Substitutions in a minibinder against ElaA from Lactobacillaceae

The target is the ElaA protein: MWKIKKFEELTTDELFEILRLRVSIFVVEQERIYQEVDEVDKHAIHIFNWEDGRVIAYARVFKENDVAVFGRVGVKKSLRGNGLANELMEKIFDVLNSEFKNDKVKIIAQTEVQRFYEKWGFTVIGEPYIHEHTPHIDMQLVK

The starting binder has 65 residues: MSKKEKKKEFLLEFFIEELEYILQVVEEYENSDEESQEEIKKQYKQDAEDFLEKAEKLKEKLKKS

Here is the predicted structure of the unmutated complex.
Amino acid sequence: MWKIKKFEELTTDELFEILRLRVSIFVVEQERIYQEVDEVDKHAIHIFNWEDGRVIAYARVFKENDVAVFGRVGVKKSLRGNGLANELMEKIFDVLNSEFKNDKVKIIAQTEVQRFYEKWGFTVIGEPYIHEHTPHIDMQLVK
Amino acid sequence: MSKKEKKKEFLLEFFIEELEYILQVVEEYENSDEESQEEIKKQYKQDAEDFLEKAEKLKEKLKKS
Repeated sequence: MWKIKKFEELTTDELFEILRLRVSIFVVEQERIYQEVDEVDKHAIHIFNWEDGRVIAYARVFKENDVAVFGRVGVKKSLRGNGLANELMEKIFDVLNSEFKNDKVKIIAQTEVQRFYEKWGFTVIGEPYIHEHTPHIDMQLVK
Repeated sequence: MSKKEKKKEFLLEFFIEELEYILQVVEEYENSDEESQEEIKKQYKQDAEDFLEKAEKLKEKLKKS
């Protein structure tokens, strides 16, 4: 069941399960040595799929310097390859179109997933660079 | 701020502070050879898993109060 909530609308259980999934994917699975949880979580719109008391897919959308940004895009490992990432992207676009309608959209993507975002209308800005010990590239949504 | 909102704020702060503590290994990681880097990643991964267990206990405690 897809949910779209501001931080103040989250239950404590929902917040815990969101952060558990994110740490499990980005810190434990991907072994990335960086600060996964930050103050952006307090003012982001949280997009997540709630299934059997767990979060199985997640992203957050927020505004920074008059630009809409999303990140922390993840799907539970055992459920990848079943269209859930595409559903998540559809929910991200729903939020962008309703809450950030007149904003430019930019992301900082890991280079490994550049092609995925290109399928959704994003184009590269500039050159790859190391961000938080991993190759990244800036991308913007073409409207 | 409501009691529920204070609990969420506390849980979020717990995540931030504990993850920042285990992240103190970043400088050692960058300055180590490949074999040492793999050992640091294994320990960091274990520390993150242990942290998630602590965070679940904290969440349960917060629900009871």

The site combines a helical surface, including target F7, L15, F16, V23 and V27, with a loop running from target E31 to D38 and the nearby H133. The binder's first helix reaches from target F7 along that loop, while its second lies across target V28, R20 and D13. All structures and outcomes here are computed rather than measured, so real binding may differ.

Each mutant is built on the reference, meaning the best design so far, and compared with it. Substitutions are always in the binder, and target residues are marked as such.

The starting binder is altered by E9R+L52F, and its predicted grip is greatly loosened. Binder E9 forms a salt bridge with target K42, and L52 rests against target R20 and V23. The mutant cannot be placed reliably, so charge repulsion and crowding by the ring are only possible explanations.

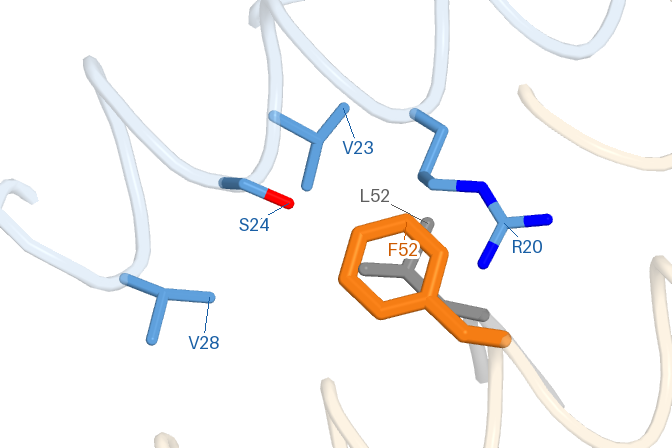
L52F beside target R20, V23, S24 and V28, with the old side chain gray, the new one orange and target residues blue. Only one of the repeated predictions is pictured each time, with dashes for its possible hydrogen bonds; the description keeps to bonds found in a majority of the models.

Relative to the reference, L12E+F15Y+L52A sharply lowers predicted affinity. No dependable binding mode emerges. The original side chains cover target F7, F16, V23 and V37, so adding a charge and a hydroxyl while trimming a leucine probably suits this greasy surface poorly.

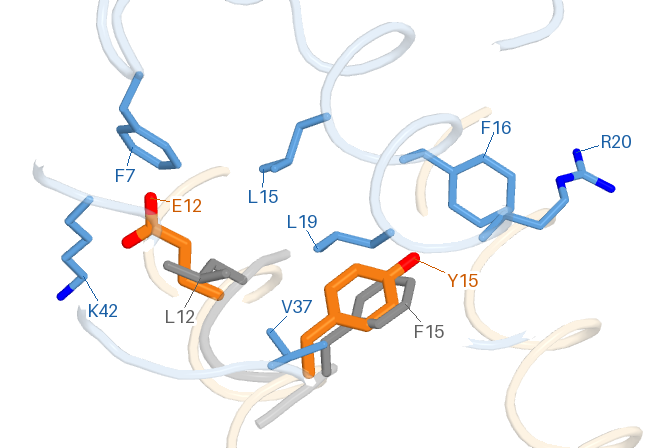
F15Y and L12E, overlaid on the earlier pose, near target F7, F16, V37 and K42.

The L12F+F51L mutant is predicted to perform better and becomes the reference. Leucine at 12 touches target F7 and K42, while phenylalanine also reaches target L15, V37 and D41. Fuller packing is the likely benefit, though position 51, which has no steady target contact either way, could contribute through the fold.

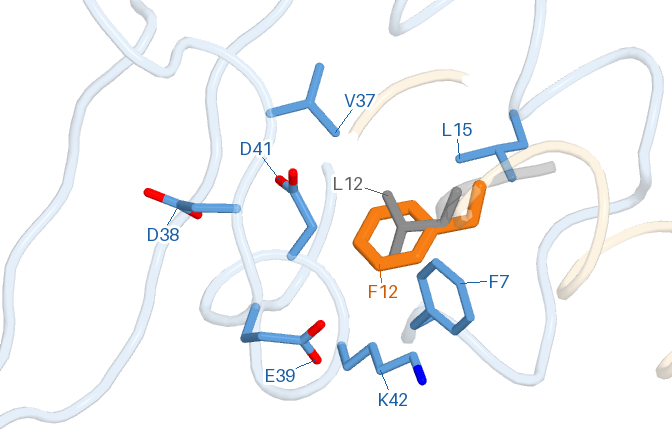
L12F among target F7, L15, V37, D41 and K42.

With K8V+K59Y, the modelled grip stays about the same, and the reference stands. Valine gives up binder K8's hydrogen bonds to the backbone of target F7, E8 and L10. Tyrosine trades a salt bridge with target D13 for a hydrogen bond and adds contact with target T12. These effects may cancel, or each may be small.

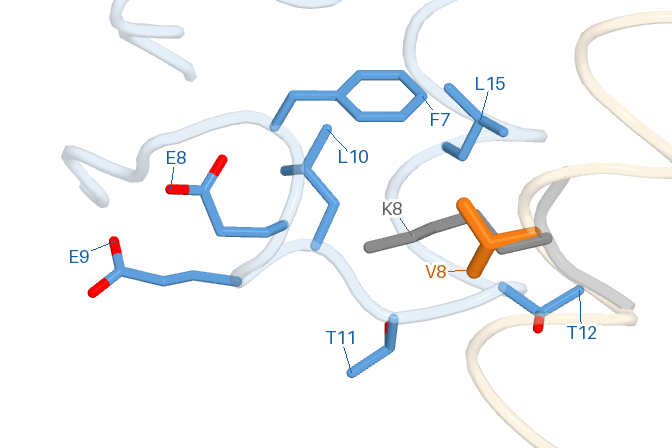
K8V near target F7, E8, L10 and T12.

F12W+L19M+E49R keeps expected affinity near baseline and is not carried forward. Tryptophan occupies much the same patch as phenylalanine, methionine only grazes target V37 and its surroundings, and arginine retains contact with target V28. Position 12 seems to have room for a larger ring.

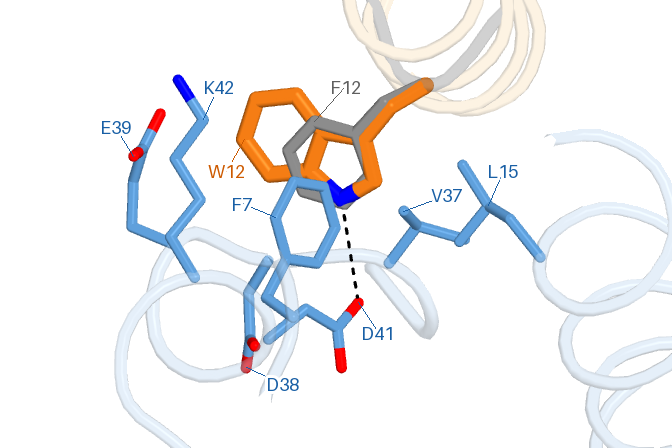
F12W among target F7, L15, V37, E39 and K42.

The L23F+K59E mutant performs worse than the reference in the prediction. The binder shifts, with position 23 moving from target I33 and Y34 toward E36 and V37. Residue 59 leaves target D13 and pairs with target R20 and R54, close to the like-charged E17. Either the new acid or the bulkier ring could drive the shift.

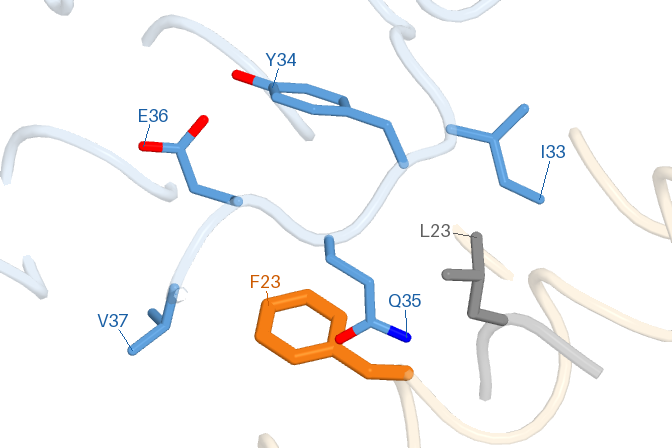
L23F along the target loop from I33 to V37.

Altering the binder by F15G+K59R greatly weakens its computed hold, leaving no trustworthy placement. Binder F15 lies against target F16, L19 and V37. Glycine removes that side chain and tends to destabilize helices, making it a likelier culprit than arginine, which preserves the charge at 59.

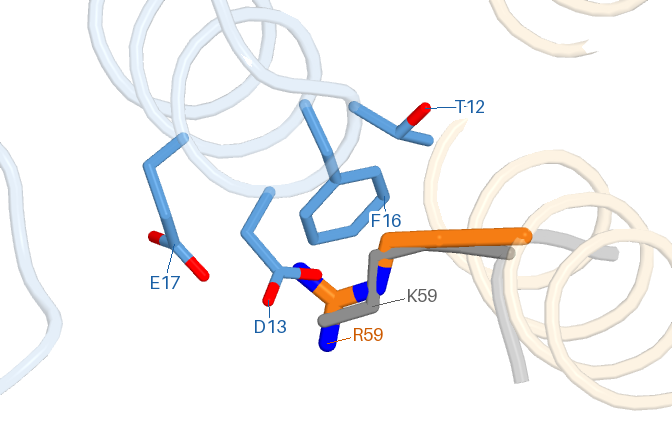
K59R near target T12, D13, F16 and E17.

L11N+F12V+I16R drops predicted affinity far below the reference, and the binder's position becomes uncertain. In the reference, L11 meets target F16, F12 spans target F7 and L15, and I16 touches target V37. Making this cluster smaller at its center and polar at its edges plausibly undoes its packing.

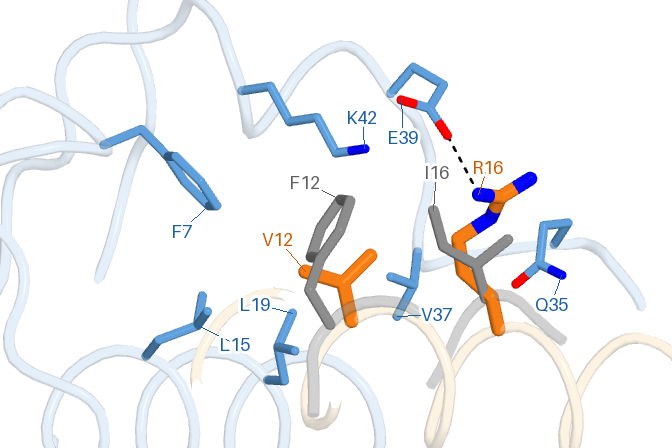
F12V and I16R near target F7, L15, Q35 and V37.

The K7E+K41P mutant is expected to bind less well than the reference. Both lysines only brush the target, yet binder Y29 loses contact with target I33 and H133, and E30 loses its hydrogen bond to that histidine. Proline may distort the second helix and disturb these contacts indirectly.

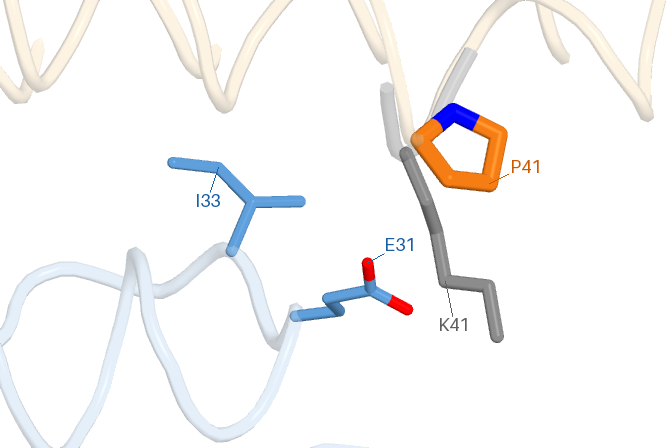
K41P near target E31 and I33.

With I16V+V26R+K59Y, the predicted grip tightens, and this mutant becomes the reference. Valine at 16 keeps the backbone hydrogen bond with target Q35 and the contact with target V37. Arginine still leans on target I33 and now hydrogen-bonds to its backbone, which valine's side chain cannot do. Tyrosine covers target T12, D13 and F16, hydrogen-bonding to the aspartate, while binder L19 newly reaches target V23 and V27. No single substitution can take the credit.

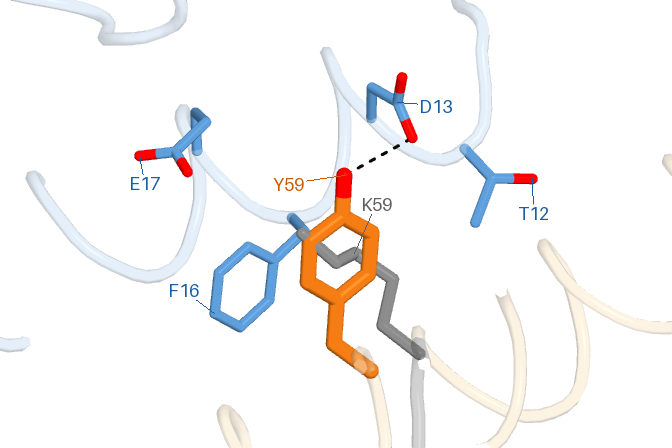
K59Y beside target T12, D13, F16 and E17.

Against this new baseline, L19T+R26P lowers computed affinity steeply. Threonine gains a hydrogen bond to target Q35 but lets go of target V23 and V27. Proline touches target I33 without the backbone hydrogen bond and probably strains the first helix.

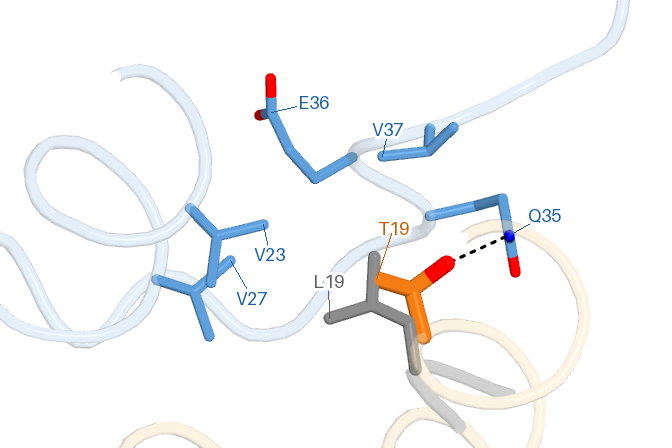
L19T near target V23, V27, Q35 and V37.

The V16M+E20F+Y29S mutant is predicted to fare worse. Methionine extends to target D38 and E39, phenylalanine bonds to target Q35 only through backbone, and serine loses the tyrosine's contacts with target I33 and H133. The added reach apparently does not make up for the losses.

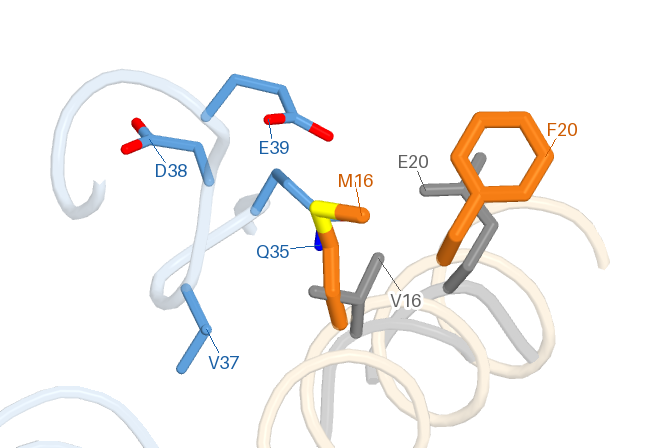
V16M and E20F beside target Q35, V37, D38 and E39.

Introducing L19F+Y29A+E30K loosens the modelled grip. Phenylalanine keeps the leucine's partners and adds target E36, but alanine no longer reaches target I33 or H133, and lysine only skims that histidine. Losing the ring at 29 is a suspect shared with the previous mutant.

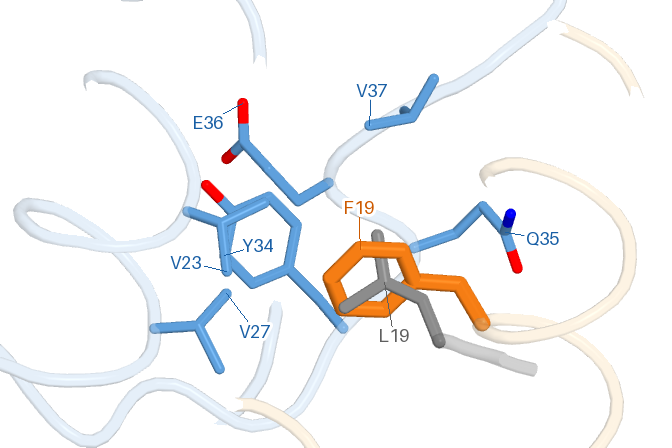
L19F among target V23, V27, E36 and V37.

K8R+E56L leaves predicted affinity about level, so the reference stays. Arginine preserves hydrogen bonds to the backbone of target E8 and L10. Leucine remains against target F16 but forfeits the salt bridge with target R20, suggesting that this pairing is dispensable here.

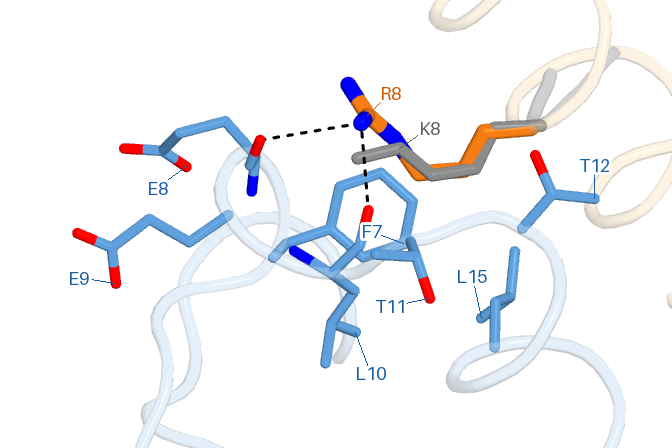
K8R near target F7, E8, L10 and L15.

The K8V+S36D+K45R mutant is computed to perform on par with the reference and is not kept. Hydrogen bonds from positions 8 and 45 to the target backbone disappear. However, valine touches target F7, T12 and L15, and arginine maintains the salt bridge with target E31, which may be enough. Position 36 has no steady contact before or after.

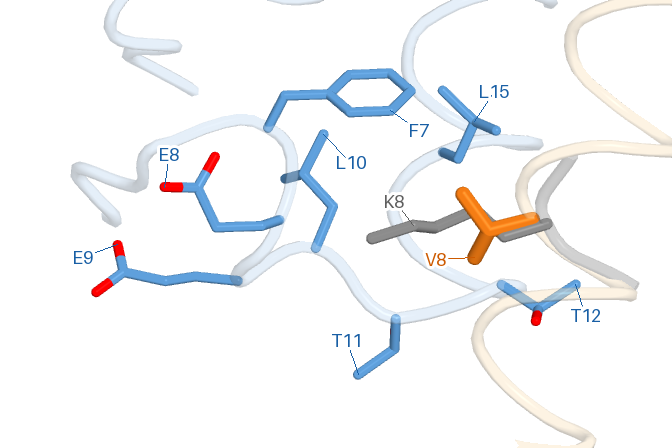
K8V beside target F7, T12 and L15.

After E9K+V16I, the expected grip is much as it was, and the reference is unchanged. Lysine loses the salt bridge with target K42, while isoleucine engages target Q35 and V37 just as valine does. Tolerance of a positive charge at 9 hints that L52F was the larger problem in the first mutant, although the backgrounds differ.

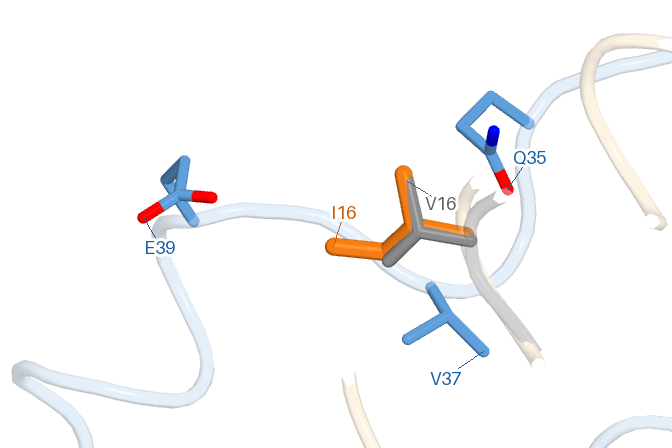
V16I near target Q35, V37 and E39.

Compared with the reference, L11A+Y29W lowers predicted affinity. Alanine surrenders the leucine's contacts with target L15 and F16. Tryptophan still meets target I33 and H133, though binder E30 loses that histidine. Lost hydrophobic cover at 11 is a plausible cause, but the larger ring may contribute.

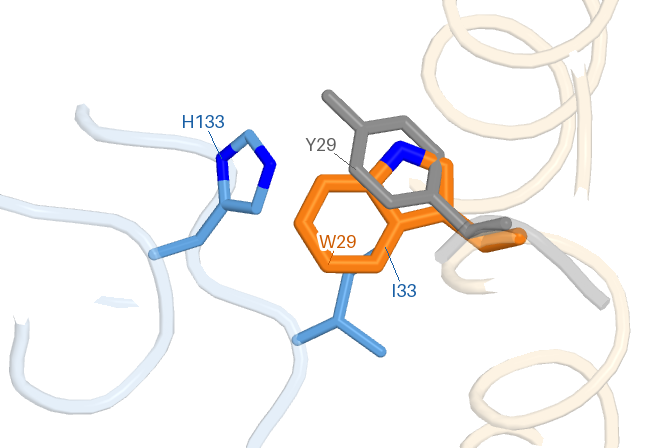
Y29W beside target I33 and H133.

The best design overall carries L12F+I16V+V26R+F51L+K59Y. It has a confidently modelled interface and is predicted to bind better than the start: MSKKEKKKEFLFEFFVEELEYILQVREEYENSDEESQEEIKKQYKQDAEDLLEKAEKLYEKLKKS

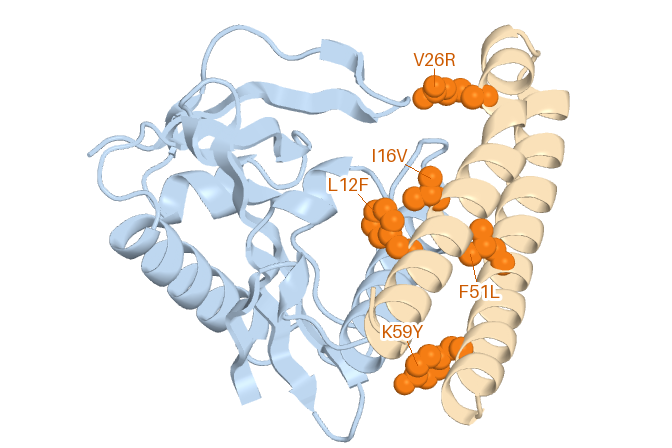
The final complex, with the target pale blue, the binder pale orange and side chains that differ from the start as orange spheres.

Because every mutant combines substitutions, preferences at single positions are inferences. The predictions favor a hydrophobic stripe on the binder's first helix: leucine at 11, a large aromatic at 12, phenylalanine at 15, valine or isoleucine at 16, and leucine or a similar side chain at 19. Together these cover target F7, L15, F16, V23, V27 and V37. Along the target loop, they favor leucine at 23, arginine at 26 reaching the backbone of target I33, and tyrosine at 29.

On the second helix, the favored design keeps Y44 against target V27 and I33, L52 against target V23, positive residues near target E31, and a hydrogen-bond donor at 59 facing target D13. Binder positions 8, 9 and 56 appear more forgiving. The predictions argue against shrinking the stripe's large residues or making them polar, removing the ring at 29, placing an acid at 59, and putting proline or glycine within the contacting helices.